# Shaping a minibinder against a Desulfinum reductase

The binder covers a patch of β-strands and loops, bordered by a helix, on NADPH-dependent 7-cyano-7-deazaguanine reductase from Desulfacinum. This surface mixes nonpolar and charged side chains, and the 68-residue minibinder faces it with helices 1 and 3. All structures and outcomes here are computed, and none has been tested experimentally.

Target sequence: MTHQIHEELSLLGKKVETPKRPEDAVLETFPNPHPDTDYVVRLTAPEFTTICPVTGQPDFAVLLVDYVPGPRLVESKAFKLFLGSFRNHGTFHEACTVTIHKRLQEVLDPKYLRVVGLWYARGGITIDVVVETGSLPPNCTPLPLGKTSYRGGRE

Starting binder: GEYEEALKEYRELISDYHDRVIFNIDDLDEFRELRDEYIESANEVEGLTEEDKNHFFDRLRYREEYLQ

Predicted structure:
């Protein structure tokens, strides 16, 4: 007995709602197609927003994620929605960056994972947070941090 | 106080920006039309500081550059 695989129609024109809280977001993953090859994947979020838990003001950052895959890769739309779920989440810069690292570590089981938060200061101290675990394989070189300012995010 | 009410409106504006723009608009001309709406909306939030508005406007400018 043979069944057809249904191709879902595009949701073009429908607004996709971002989850309201990080715990409501699902970090969907899929199998690494090249598990015997060490390679670096970079995910860049040029616009990341949280709420300062003390003042209630929005905080902005650039997030950089670099990982050497183990068994899984994170699905890019799911990653976008996960990050968007922080937009009304009250959190300190350091705790937020660590939380994102922990969530990615859990779903990816990567050989190497680095999460960098480049937090935009309102007129005082700039805070960059780096969380790094695992071992970078000898044949891998992590991408440079590039532009670290809020205004660019890329080189 | 009045600033706390301004922040509430501002956070709602930023959340709307996320839902409409950040992940759904990748055309430069379309972004520029919406950008002007968000600038006007931010300027209409009574009690929002110039620092807060400039902080958001820098994000809008960054997005425009990113789309180019």
């Amino acid at each position: 007995m043979t069944h057809q695989i249904h191709e879902e129609l595009s949701l073009l024109g429908k607004k996709v709602e971002t989850p309201k809280r990080p715990e409501d977001a699902v970090l969907e993953t899929f199998p690494n197609p090249h598990p015997d090859t060490d390679y670096v994947v970079r995910l860049t979020a040029p616009e990341f927003t949280t709420i300062c838990p003390v003042t209630g003001q929005p905080d902005f950052a650039v997030l950089l994620v670099d990982y050497v895959p183990g068994p899984r890769l994170v699905e890019s739309k799911a990653f976008k929605l996960f990050l968007g779920s922080f937009r009304n989440h009250g959190t300190f810069h350091e705790a937020c960056t660590v939380t994102i690292h922990k969530r990615l570590q859990e779903v990816l089981d990567p050989k190497y994972l680095r999460v960098v938060g480049l937090w935009y200061a309102r007129g005082g101290i700039t805070i960059d947070v780096v969380v790094e675990t695992g071992s970078l394989p000898p044949n891998c070189t992590p991408l440079p941090l590039g532009k670290t300012s809020y205004r660019g995010g890329r080189e | 106080g009045e600033y706390e009410e301004a922040l509430k409106e501002y956070r709602e504006l930023i959340s709307d920006y996320h839902d409409r723009v950040i992940f759904n608009i990748d055309d430069l001309d379309e972004f520029r039309e919406l950008r002007d709406e968000y600038i006007e909306s931010a300027n209409e939030v009574e009690g929002l500081t110039e620092e807060d508005k400039n902080h958001f406007f820098d994000r809008l400018r960054y997005r425009e550059e990113y789309l180019q």

Mutations are always in the binder. Each round is compared with the reference, the best design so far, which changes only when a variant beats it.

## Round 1: L7S+F23L

What happens with two smaller side chains on helix 1? The variant is predicted to bind worse. Binder L7 packs against target G56 and Q57, and binder F23 against target K80. Losing nonpolar surface may matter, but the variant has no reliable pose to examine.

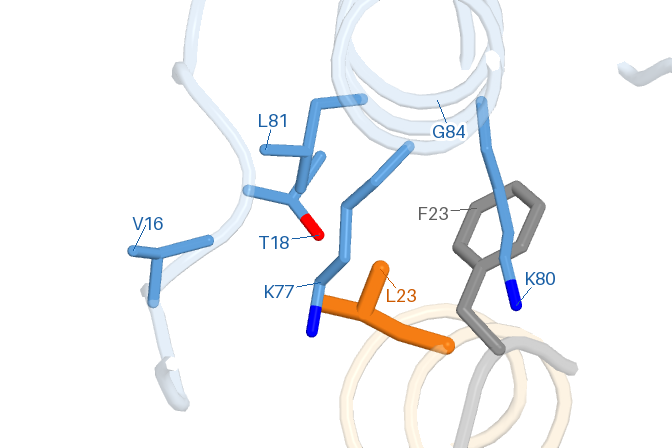
F23L near target K80, with the old side chain gray, the new one orange and target residues blue. Only one of the repeated predictions is pictured each time, with dashes for its possible hydrogen bonds; the description keeps to bonds found in a majority of the models.

## Round 2: S15F+R59E

How does one mutation on each contacting helix fare? The pair comes out behind in the prediction. Binder S15 hydrogen-bonds to target R87, while binder R59 forms a salt bridge with target E47. Glutamate could repel E47 and phenylalanine lacks serine's hydroxyl, but the new pose is too uncertain to confirm either explanation.

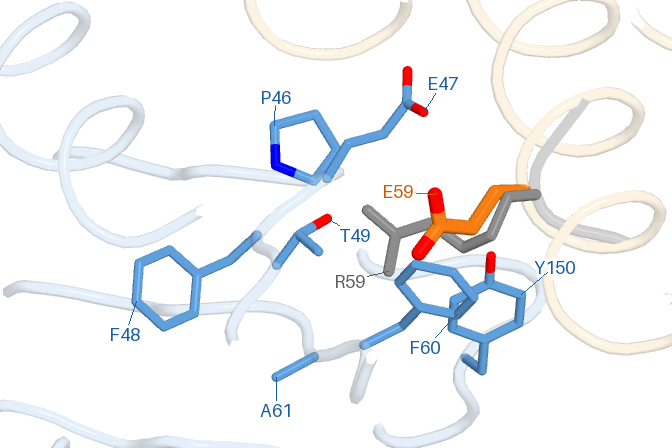
R59E overlaid on the reference pose, near target E47 and F60.

## Round 3: R11Y

Can tyrosine replace arginine in helix 1? It is predicted to bind far worse, with no dependable pose. Binder R11 lies against target I51 and hydrogen-bonds to the backbone of target G56. A rigid ring probably cannot reproduce that long, flexible reach.

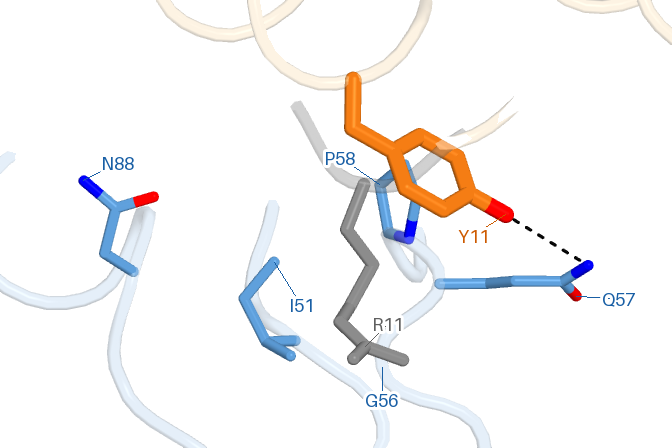
R11Y near target I51, G56 and P58.

## Round 4: Y3F+E65K

What follows from removing a hydroxyl and reversing a charge? Predicted binding is about the same. Binder position 3 trades its hydrogen bond to target Q57 for packing on that residue, and position 65 makes no lasting contact either way. The hydroxyl appears dispensable.

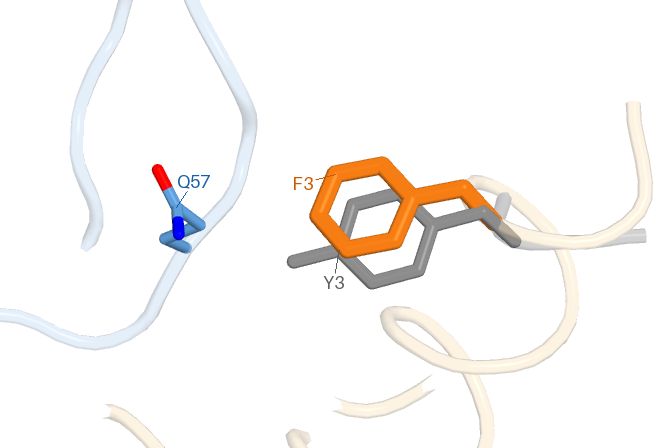
Y3F beside target Q57.

## Round 5: R59L

What does leucine do in place of this helix 3 arginine? The variant is predicted to bind far better and becomes the reference. The salt bridge to target E47 disappears, but binder L59 packs against target E47, F60 and Y120. Binder D58 also gains contact with target Y120, and binder H55 hydrogen-bonds to target R122. This aromatic patch seems to suit a compact nonpolar group better than a charge that is costly to strip of water.

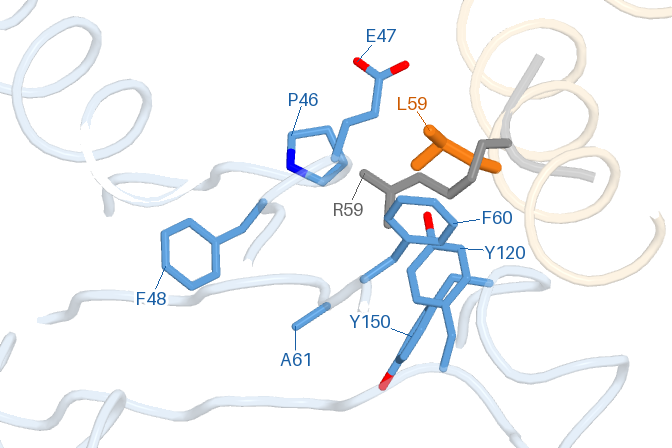
R59L among target E47, F60 and Y120.

## Round 6: S15N+H55N

Can asparagine serve on both helices? The prediction is essentially level, so the reference stays. Binder N15 hydrogen-bonds to target R87 as well as N88. Binder N55 gives up histidine's contacts with target D59 and R122, but adds Y120 packing and a bond to the A121 backbone. Gains and losses may cancel.

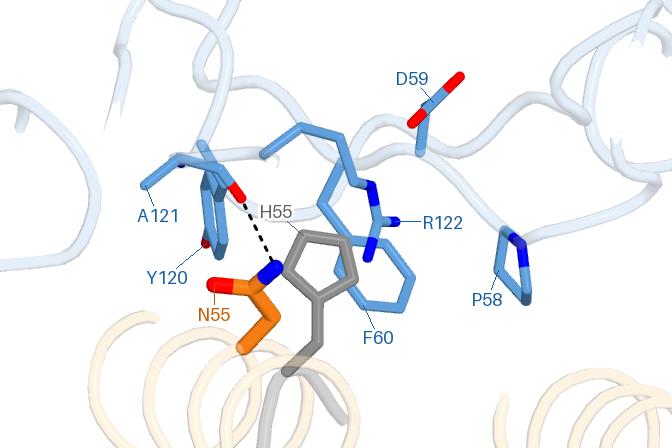
H55N near target F60, Y120, A121 and R122.

## Round 7: R11Y+E65D

How does tyrosine 11 fare alongside a shorter acid in helix 3? This variant comes out far behind in the prediction and lacks a reliable pose. Binder E65 has no stable target contact to lose, so round 3 points to the loss of binder R11 as the likely cause.

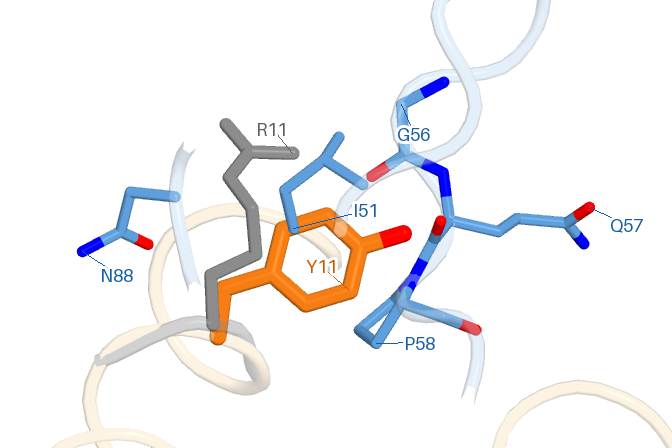
R11Y overlaid on the reference pose, near target I51, G56 and P58.

## Round 8: R11E+H55E

What if both positions become acidic? The design is predicted to bind far worse. Binder E11 still touches target I51 but loses P58 and the bond to the G56 backbone. Binder E55 forms a salt bridge with target R122, yet sits near the like charge of target D59. Either mutation could be responsible.

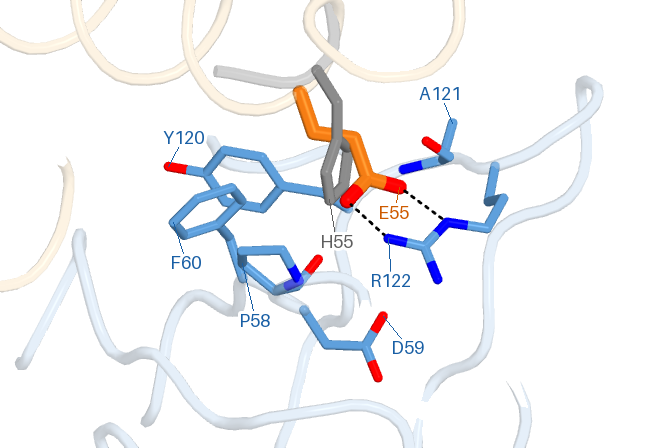
H55E near target D59, F60 and R122.

## Round 9: H18Y

Does a larger ring suit the later part of helix 1? It comes out behind in the prediction. Binder Y18 keeps packing on target T49 and R87, but its hydrogen bond moves from T49 to the target E47 backbone. Binder Y17 and H55 lose contacts, suggesting that the extra bulk disturbs the wider fit.

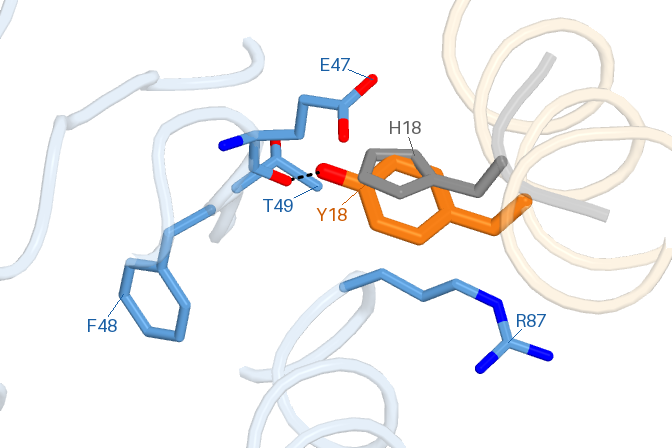
H18Y near target E47, T49 and R87.

## Round 10: D19Y+E51L

What comes of exchanging two acids for uncharged residues? Predicted binding is far worse. Binder Y19 reaches target L9 and T18, but replaces the salt bridge to target R87 with packing and a hydrogen bond. Binder L51 loses glutamate's bond to the target G123 backbone, and the pose shifts. The new packing apparently fails to repay these losses.

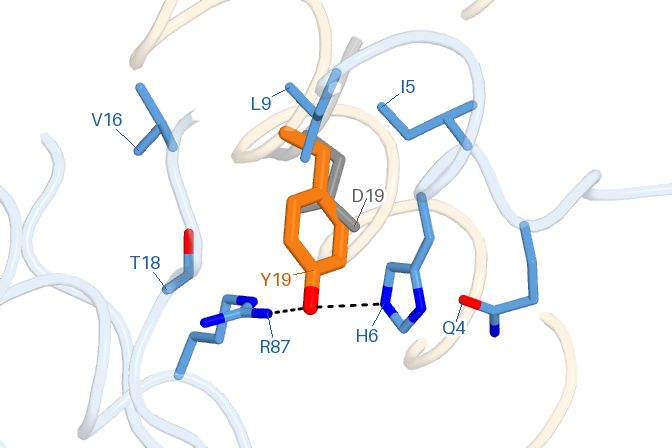
D19Y near target L9, T18 and R87.

## Round 11: F23D+H55N

How does an acid late in helix 1 combine with asparagine 55? The prediction barely changes, and the reference stays. Binder D23 loses phenylalanine's contact with target V16 but forms a salt bridge with K80. Binder N55 repeats its round 6 contacts. Although the pose shifts, charge pairing seems a workable substitute for the ring.

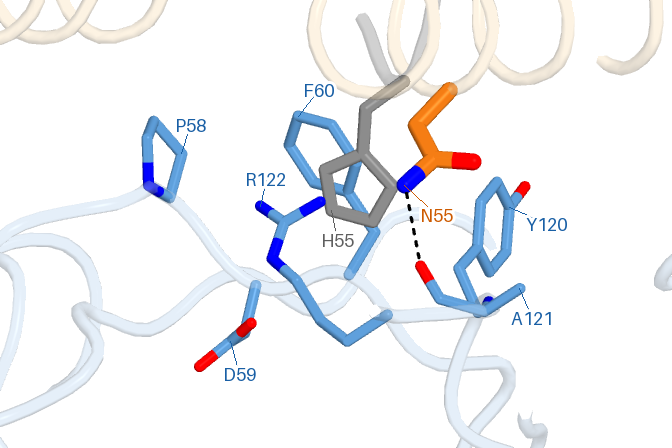
H55N beside target F60, Y120 and A121.

## Round 12: L7M+Y10K

Can more flexible side chains serve early in helix 1? The pair is predicted to bind far worse, and no trustworthy pose emerges. Binder L7 and Y10 together cover target G56 to P58. Lysine may replace a ring poorly against proline, though methionine's share is unknown.

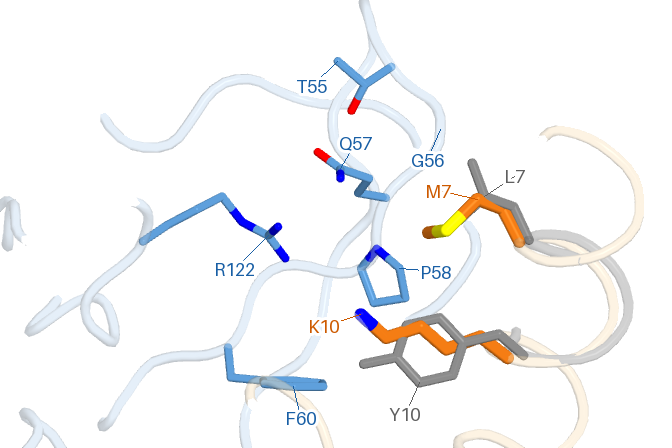
L7M+Y10K overlaid on the reference pose, near target G56, Q57 and P58.

## Round 13: L7Y+D19S

What about enlarging one helix 1 residue and shrinking another? The result falls far behind in the prediction. Binder Y7 retains its packing and hydrogen-bonds to target Q57, while binder Y3 loses its own bond there. Binder S19 only grazes target V16 and T18. As in round 10, the missing salt bridge to target R87 is a plausible cost.

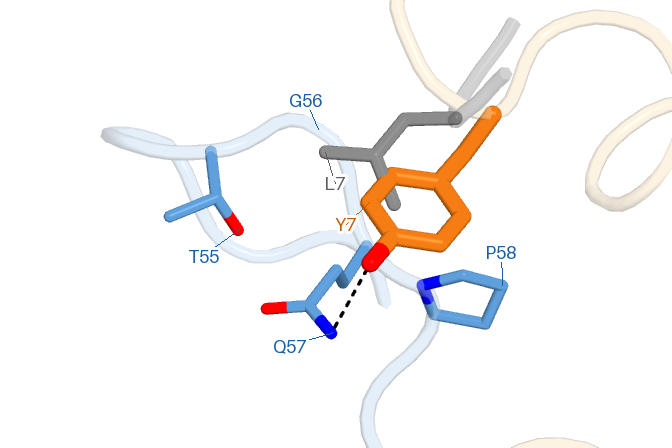
L7Y near target G56 and Q57.

## Round 14: L7W+F56M

How does tryptophan in helix 1 fare with methionine in helix 3? The variant is predicted to bind far worse. Binder W7 packs on target Q57 and P58, leaving G56, and binder D52 loses its bond to target Q57. Binder M56 loses a faint contact with target F60. Crowding by tryptophan is possible, as is altered packing within the binder.

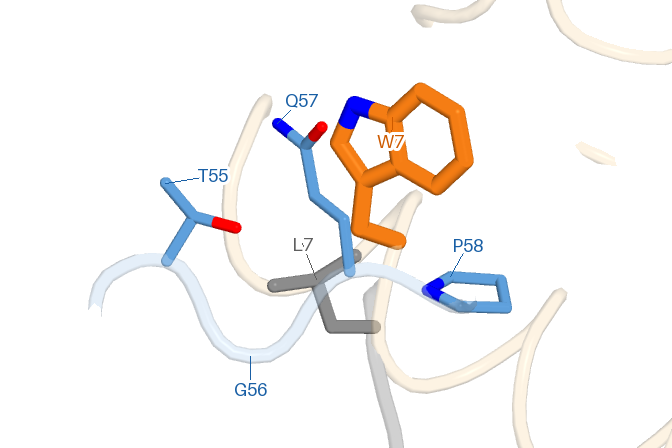
L7W near target G56, Q57 and P58.

## Round 15: I22V+Y66I

What do β-branched replacements late in both helices do? They come out ahead in the prediction, and both enter the reference. Binder V22, like isoleucine, merely brushes target E47. Binder I66 packs against target P46 and Y150, whereas the previous reference's tyrosine has no steady contact. That nonpolar fit may explain the gain, though neither mutation is tested alone.

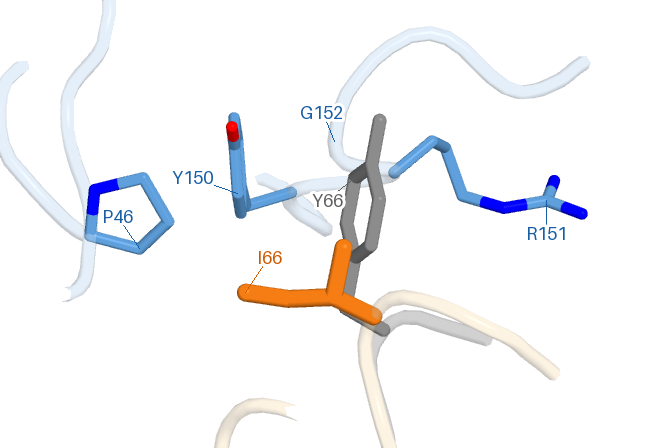
Y66I near target P46 and Y150.

## Round 16: R11K+I14L

Are two conservative swaps in helix 1 tolerated? The design is predicted to bind far worse. Binder K11 keeps arginine's contacts and binder L14 still packs on target P58 and F60, so their own contacts do not explain the drop. Nearby, binder S15, Y17 and H18 lose contacts, hinting at sensitivity to side-chain shape.

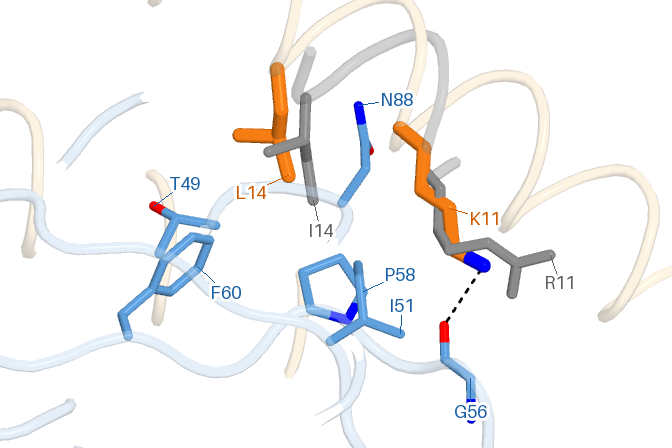
R11K+I14L near target I51, G56, P58 and F60.

## Round 17: I14V+S15N

What happens with valine and asparagine side by side in helix 1? The pair is predicted to bind better and is kept. Binder V14 preserves packing on target P58 and F60, while binder N15 adds a hydrogen bond to target N88 alongside R87. Since S15N with H55N is neutral in round 6, asparagine cannot simply take the credit.

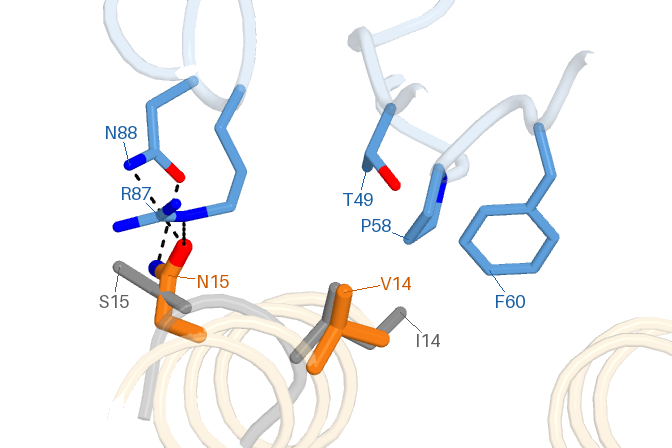
I14V+S15N near target P58, F60, R87 and N88.

## What this target wants

The best design carries I14V+S15N+I22V+R59L+Y66I and is predicted to bind far better than the start, with a confidently modelled interface.

Final binder: GEYEEALKEYRELVNDYHDRVVFNIDDLDEFRELRDEYIESANEVEGLTEEDKNHFFDLLRYREEILQ

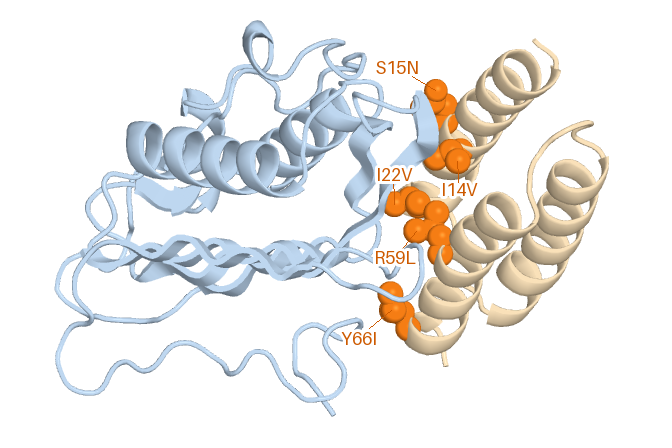
The final complex, with the target pale blue, the binder pale orange and side chains that differ from the start as orange spheres.

The predictions favor compact nonpolar side chains on the target's rings: binder L59 against target F60 and Y120, binder V14 against target P58 and F60, and binder I66 against target P46. Only the gain from L59 is isolated.

Around this packing, they favor keeping binder R11 at target I51 and G56, and binder H18 at target T49. Binder L7 and Y10 on target G56 to P58, and the acid D19 opposite target R87, also look worth preserving, although that evidence comes from paired mutations. A small hydrogen-bonding residue suits binder position 15, while positions 3, 23 and 55 allow some variation.

The predictions argue against tyrosine at binder positions 11 and 18, and more tentatively against large rings at 7 or acids facing target E47 and D59. An added hydrogen bond or salt bridge is not enough by itself to improve predicted binding.